# Mutating a minibinder against an S9 peptidase domain

The surface this binder covers is the edge of a β-strand, the helices beside it and the surrounding loops. It belongs to a peptidase S9 prolyl oligopeptidase catalytic domain-containing protein from a plant metagenome. The 63-residue binder pairs its second strand with the target's strand and lays its second helix alongside.

Target sequence: MITQTDRFRCAVVVAPVWPSWTGSPLLFTRNWQMMAQWTGVSVLDDPAAYVGLSAVFRAERVRTPVLLAVGDDDGMFLLGAIEQYNALRFAGKEVTLLRYPGQGHVFQGDGLRDLWQREMAYFDRHLKQDRRVAQASPSIPAGPK

Starting binder: MDVEEALKKAEENEGSPIFILPLDKRPTLDDLERIHMSWDKVHKKRAKKGLPPNSLVIAIEKN

Predicted structure:
């Protein structure tokens, strides 16, 4: 995973699909069947295989600051993004989560334009970190949640 | 790698999951628009083939 090296200053991940493979099949019946077909075993029969596939359990190894963006209407991927965000946060990693009401997997309209602006601001912040002159207030009112 | 090369690689790589390859400079707003449109195109191709959804990844390499 690219976030586990020192090659990158920061990364934006939109609609993350590398969630927990341990939780997703237990929360969604279709994912249970689909993931068992893909892997050849169920998560209950071989949980270690599903742990091995799940990026969330490698959060301690992440070295790259990450902005995660997800639509509230993206179903299982919303839950996966929240899980990944919390795993990174609990591991003490620099992570930001943007949630967009009304957006599905591929963003459209005003939500997409807002995301572009926030991606730009995020990249600007990390390209200017060595200056430490202008730090955004953490209490800024929301566009996305 | 510049944005045009990254866009070409992203469109050629229909595997799952798919990363957009890292850029070594801050993308402009126009670059981000083109990157997102390219990802949308790849996503639609994958959906037509019955493949799982992918993510968009934009990473900035250190110099």
């Amino acid at each position: 995973m690219i976030t586990q090296t020192d090659r990158f200053r920061c990364a934006v991940v939109v609609a993350p699909v590398w969630p927990s493979w341990t939780g997703s099949p237990l929360l969604f019946t279709r994912n249970w069947q689909m993931m068992a077909q893909w892997t050849g075993v169920s998560v209950l029969d071989d949980p270690a295989a599903y742990v091995g596939l799940s990026a969330v359990f490698r959060a301690e190894r992440v070295r790259t600051p990450v902005l995660l963006a997800v639509g509230d209407d993206d179903g299982m991927f919303l839950l996966g993004a929240i899980e990944q965000y919390n795993a990174l946060r609990f591991a003490g990693k620099e992570v930001t989560l943007l949630r967009y009401p009304g957006q599905g997997h591929v963003f459209q309209g005003d939500g997409l334009r807002d995301l572009w602006q926030r991606e730009m601001a995020y990249f600007d912040r990390h390209l200017k970190q060595d200056r430490r002159v202008a730090q955004a207030s953490p209490s800024i009112p929301a566009g996305p949640k | 790698m510049d944005v045009e090369e990254a866009l070409k690689k992203a469109e050629e790589n229909e595997g799952s999951p798919i990363f957009i390859l890292p850029l070594d400079k801050r993308p402009t707003l126009d670059d981000l628009e083109r990157i997102h449109m390219s990802w949308d195109k790849v996503h639609k191709k994958r959906a037509k083939k019955g493949l799982p959804p992918n993510s968009l990844v934009i990473a900035i390499e250190k110099n």

Every structure and outcome here is a computational prediction, with no experimental check. Each variant is made from, and compared with, the best design so far, which I call the working design. Mutations are always in the binder.

## Variant 1: H43L and L56I

H43, on the second helix, rests against target H105 and V106. L56, on the second strand, touches target V14 and shares a backbone hydrogen bond with it. Swap in H43L and L56I and predicted binding ends up weaker, so both are dropped.

I56 keeps its V14 contacts, but L43 reaches only H105, and binder W39 also loses V106. Poorer coverage of that target loop may be the cost, though neither mutation is tested alone.

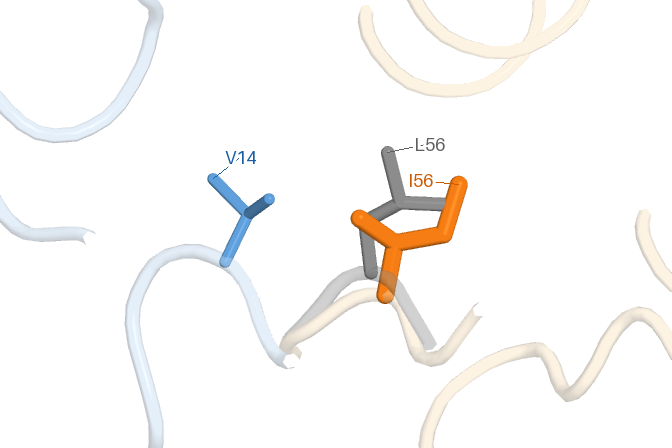
L56I beside target V14, with the old side chain in gray, the new one in orange and the target in blue. In every panel, a dashed line is a polar contact in that particular model; some don't hold up in repeat predictions, and the text doesn't count them.

## Variant 2: S55D

S55, in the loop before the second strand, hydrogen bonds to the backbone of target A15 and V17. With S55D, the binder is predicted to grip the target worse, and serine stays.

D55 touches target P16 and V17 and keeps the V17 bond, but loses the bond to A15. A serine hydroxyl can both donate and accept hydrogen bonds, whereas charged aspartate only accepts, which probably suits this stretch of backbone less well.

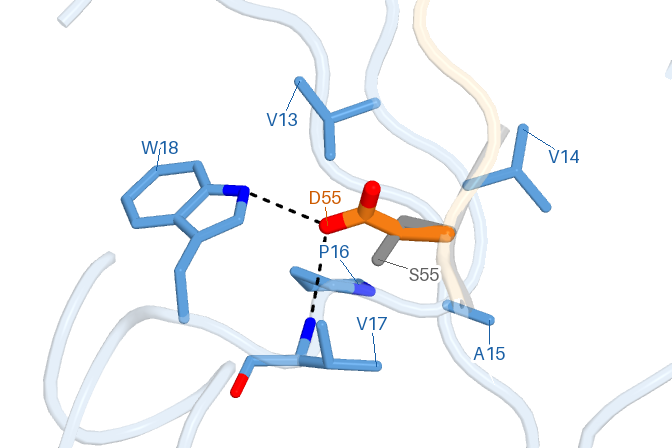
S55D beside target residues V13 through W18.

## Variant 3: P17F and A59L

P17 is a loop residue with no lasting target contact, while A59, on the second strand, touches target F8. This pair leaves predicted affinity about as is and is not kept.

F17 finds no steady partner either, and L59 adds target A11. Binder K62 trades packing against target D6 for a salt bridge with it, and binder P52 leaves target W38. These gains and losses may simply cancel.

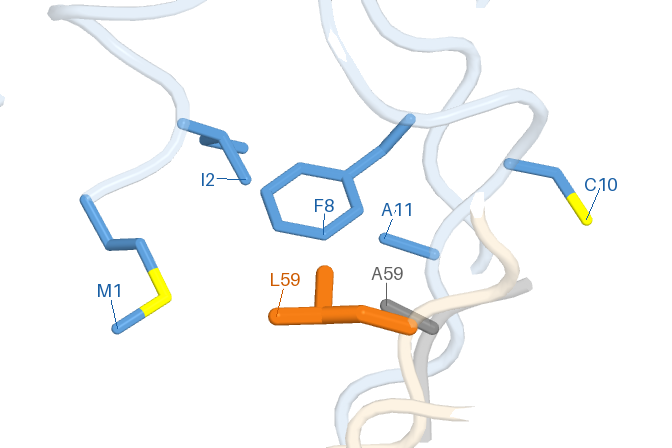
A59L among target M1, I2, F8, C10 and A11.

## Variant 4: H36I and L56F

H36, on the second helix, nestles among target L112, L115, W116 and E119, hydrogen bonding to E119. L56 lies against target V14. Swap in H36I and L56F and you get a far weaker predicted binder, so the working design stands.

I36 gives up all of histidine's partners and touches only target V106. F56 keeps its backbone bond but no longer packs against V14, and neighbouring helix contacts rearrange. Losing histidine's fit and hydrogen bond is a plausible cause, although the bulky phenylalanine could contribute.

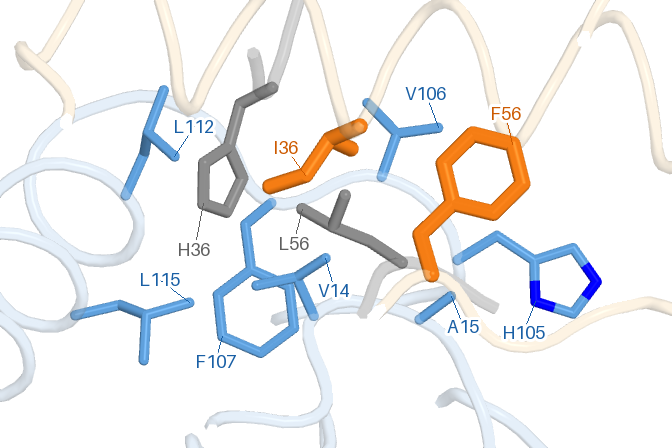
H36I and L56F with target residues including V14, V106, L112 and L115.

## Variant 5: L23E

L23 sits in the loop after the first strand and makes no consistent contact with the target. With L23E, the binder grips better in the prediction, and this becomes the working design.

E23 lies against target R9 and forms a salt bridge with it. The gain probably comes from giving that arginine an oppositely charged partner, even though binder K62 now also has its positive charge near R9.

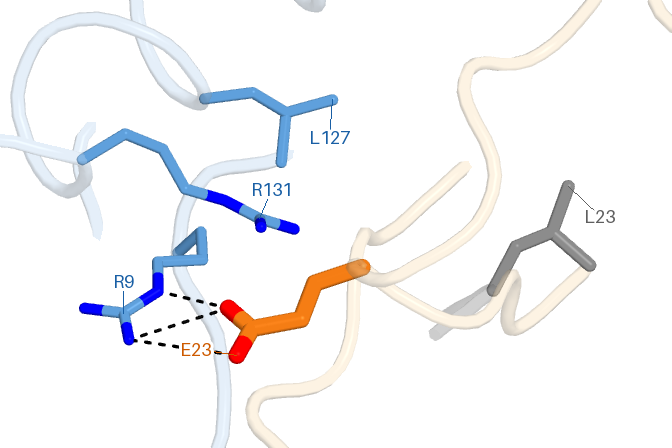
L23E near target R9, L127 and R131, with the old binder laid onto the new pose.

## Variant 6: L29V and K62F

L29, early in the second helix, leans on target W116. K62, near the binder's end, runs along target D6 through R9, with a hydrogen bond to the D6 backbone and a backbone pairing with R7. Together, L29V and K62F weaken predicted affinity and are discarded.

The shorter V29 only grazes target W116 and M120. F62 keeps the R7 pairing but loses D6, as fits a side chain with no hydrogen bond donor. Either loss could account for the result.

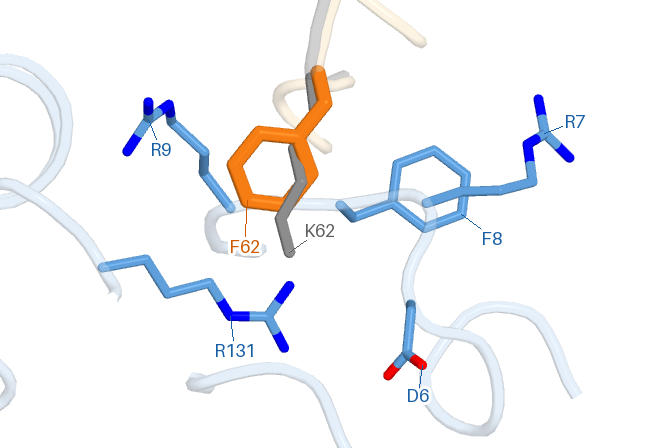
K62F with target D6, R7, F8, R9 and R131.

## Variant 7: K62D

K62 bonds to the backbone of target D6 while sitting close to the like charge of target R9. Put aspartate there and the modelled binding ends up weaker, so lysine stays.

D62 still pairs with target R7 and touches F8 and R9, but D6 is lost, and binder E61 comes off F8. A long hydrogen bond donor seems to be worth more here than relief from charge repulsion.

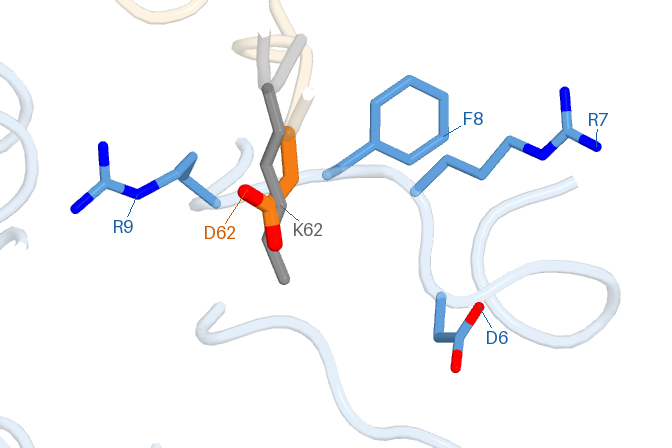
K62D alongside target D6, R7, F8 and R9.

## Variant 8: R26P and W39Y

R26, in the loop before the second helix, forms a salt bridge with target D124. W39, on that helix, touches target V14, A15, H105 and V106. With R26P and W39Y, the computed grip improves, and both join L23E in the working design.

P26 exchanges the salt bridge for contact with target L127, and Y39 exchanges broad packing for a hydrogen bond to H105. Proline may stiffen the loop, and tyrosine's hydroxyl may suit the histidine, but the credit cannot be divided between them.

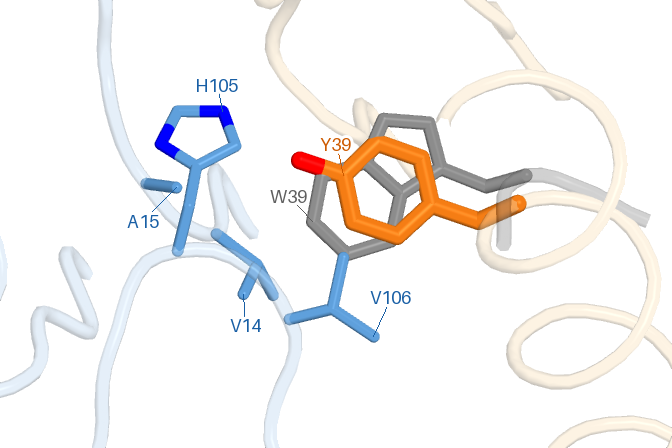
W39Y with target V14, A15, H105 and V106.

## Variant 9: E23T and E33D

E23 holds its salt bridge to target R9, with the like charge of target D130 nearby. E33, on the second helix, touches target W116. These mutations lower the expected affinity, and neither is carried forward.

T23 loses R9 and merely brushes target L127, while D33 still touches W116. The missing salt bridge is the likelier cause, in line with variant 5, though E33D is not isolated.

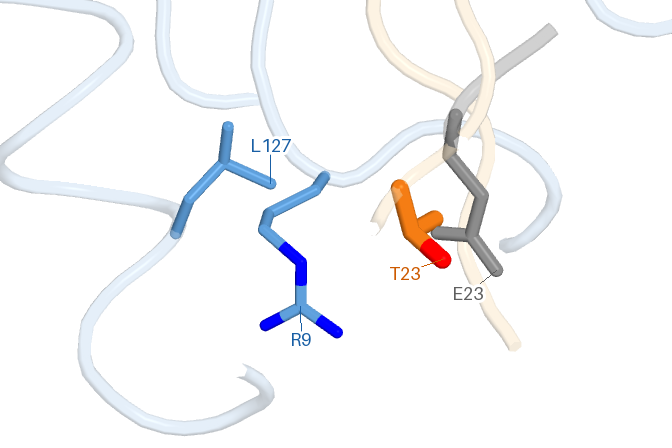
E23T near target R9 and L127.

## Variant 10: I18R and K62R

I18, on the first strand, has only a glancing contact with target I2. K62 lies along target D6 through R9. Swap in arginine at both and the binder is predicted to end up weaker, leaving the working design unchanged.

R18 touches target M1. R62 keeps the hydrogen bonds to D6 and R7, although it no longer packs against D6. These contacts don't clearly explain the drop.

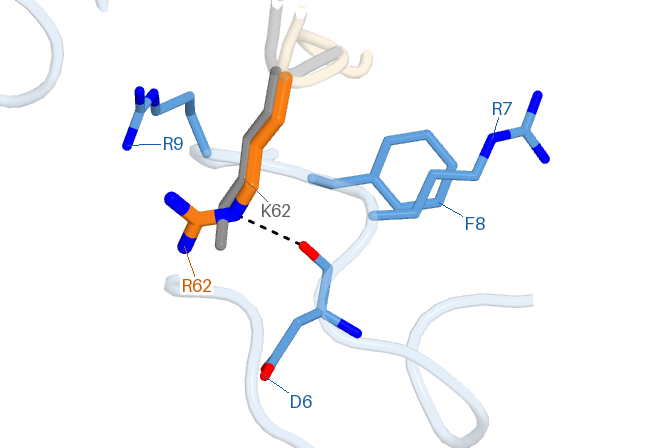
K62R beside target D6, R7, F8 and R9.

## Variant 11: E33K

E33 rests against target W116. With E33K, the binder is expected to grip about the same, so glutamate stays.

K33 touches the same tryptophan. Since reversing the charge makes little difference, the contact probably relies on the hydrocarbon stretch that both side chains have.

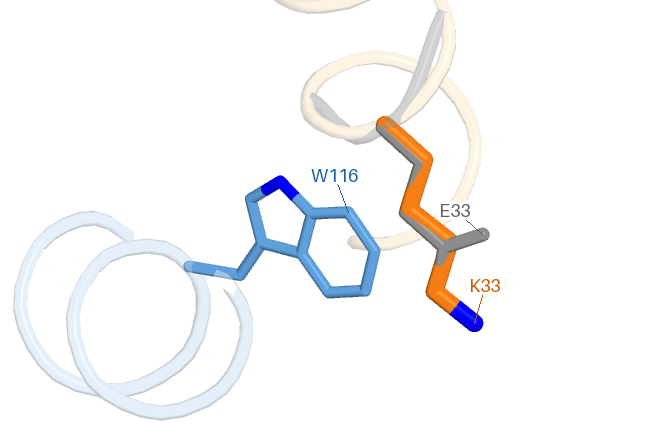
E33K next to target W116.

## Variant 12: S55E and I58W

S55 bonds to the backbone of target A15 and V17. I58, in the middle of the second strand, pairs with the backbone of target V12 and touches target F123. The combination greatly weakens predicted affinity and is rejected.

E55 touches target P16, V17 and W18 but loses the A15 bond, as aspartate did. W58 keeps its old contacts and adds packing against target V12 and E119, plus a hydrogen bond to E119. Elsewhere, binder E23 stops packing against target R9.

New contacts clearly need not mean a better design. The lost serine bond may be compounded by tryptophan crowding the space between strand and helix, but their shares are unknown.

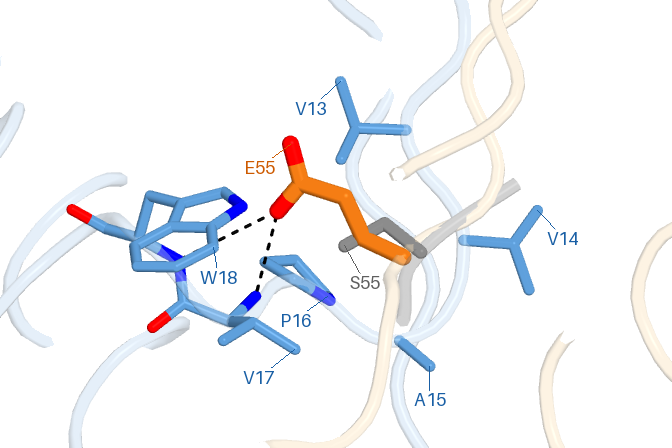
S55E beside target residues V13 through W18.

## Variant 13: D40E

D40, on the second helix, touches target V106. Swap in D40E and predicted binding ends up much like that of the working design, which keeps its aspartate.

E40 meets the same valine and finds no new partner, so the extra methylene appears to be tolerated without adding anything.

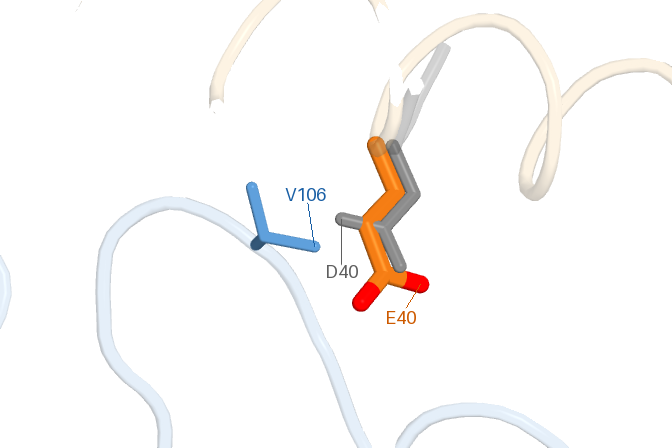
D40E next to target V106.

## Variant 14: K62R

K62, hydrogen bonded to target D6 and R7, now changes to arginine alone. With K62R, the modelled grip is about the same, and lysine is retained.

R62 preserves the bond to the D6 backbone that phenylalanine and aspartate lose, supporting the idea that a long donor fits here. It also points to I18R as the likely liability in variant 10.

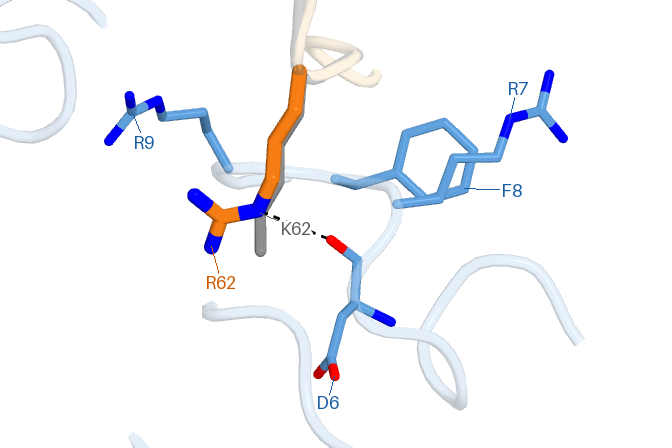
K62R with target residues D6 through R9.

## Variant 15: S16D and E33K

S16 is in a loop with no persistent target contact, and E33 lies against target W116. These mutations leave computed affinity essentially as is and are not adopted.

D16 gains no steady contact, and K33 again touches W116. Since E33K alone is neutral, S16D probably has little effect either.

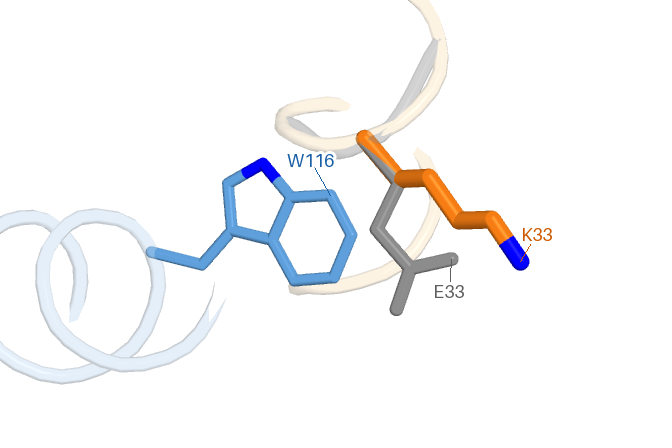
E33K against target W116.

## Variant 16: E33R

E33, whose partner is target W116, becomes arginine this time. Swap it in and the binder is predicted to bind much like the working design, so E33 remains.

R33 also rests on W116. Arginine can form cation–π interactions with tryptophan, but no net benefit appears here.

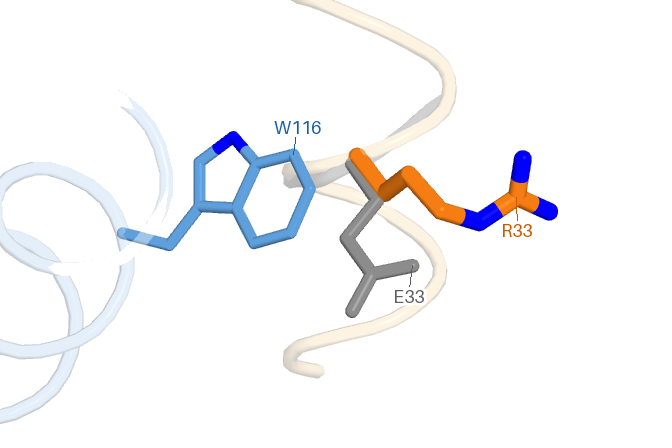
E33R beside target W116.

## The final design and what the target wants

The best design overall is variant 8, carrying L23E, R26P and W39Y. It is predicted to bind far better than the starting design, with a confidently modelled interface.

Final binder: MDVEEALKKAEENEGSPIFILPEDKPPTLDDLERIHMSYDKVHKKRAKKGLPPNSLVIAIEKN

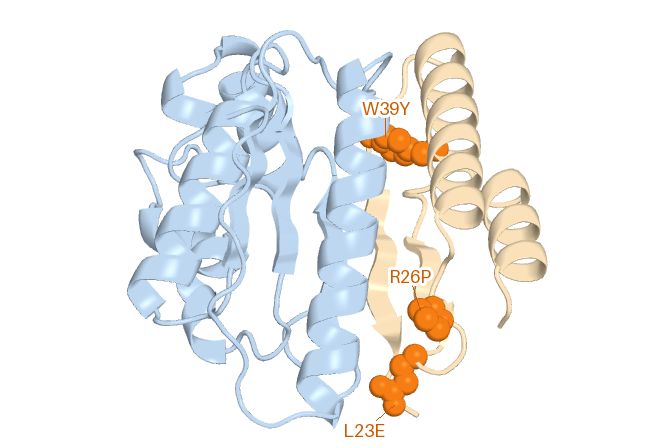
The whole final complex, with the target in pale blue, the binder in pale orange and the side chains that differ from the start as orange spheres.

The predictions favor a binder built on strand pairing, with its L56, I58 and I60 bonding to the backbone of target V14, V12, C10 and R9. Binder P27, I58 and I60 gather around target F123. On the helix, binder L29 and L32 cover target W116 and M120 between them, H36 bonds to target E119, and H43 meets target H105 and V106.

Around that core, the predictions favor well-placed polar groups: glutamate at binder position 23 for target R9, serine at 55 for the backbone of target A15 and V17, and lysine or arginine at 62 for the backbone of target D6. Proline at 26 and tyrosine at 39 are favored as a pair. Binder position 33 accepts glutamate, lysine or arginine, and 40 accepts either acid.

They argue against aspartate at binder position 55 or 62, and probably arginine at 18. The largest predicted losses come from H36I with L56F and from S55E with I58W. Each pair removes a specific hydrogen bond while putting a large aromatic on the pairing strand, so the safer course is to preserve those bonds and keep positions 56 and 58 aliphatic.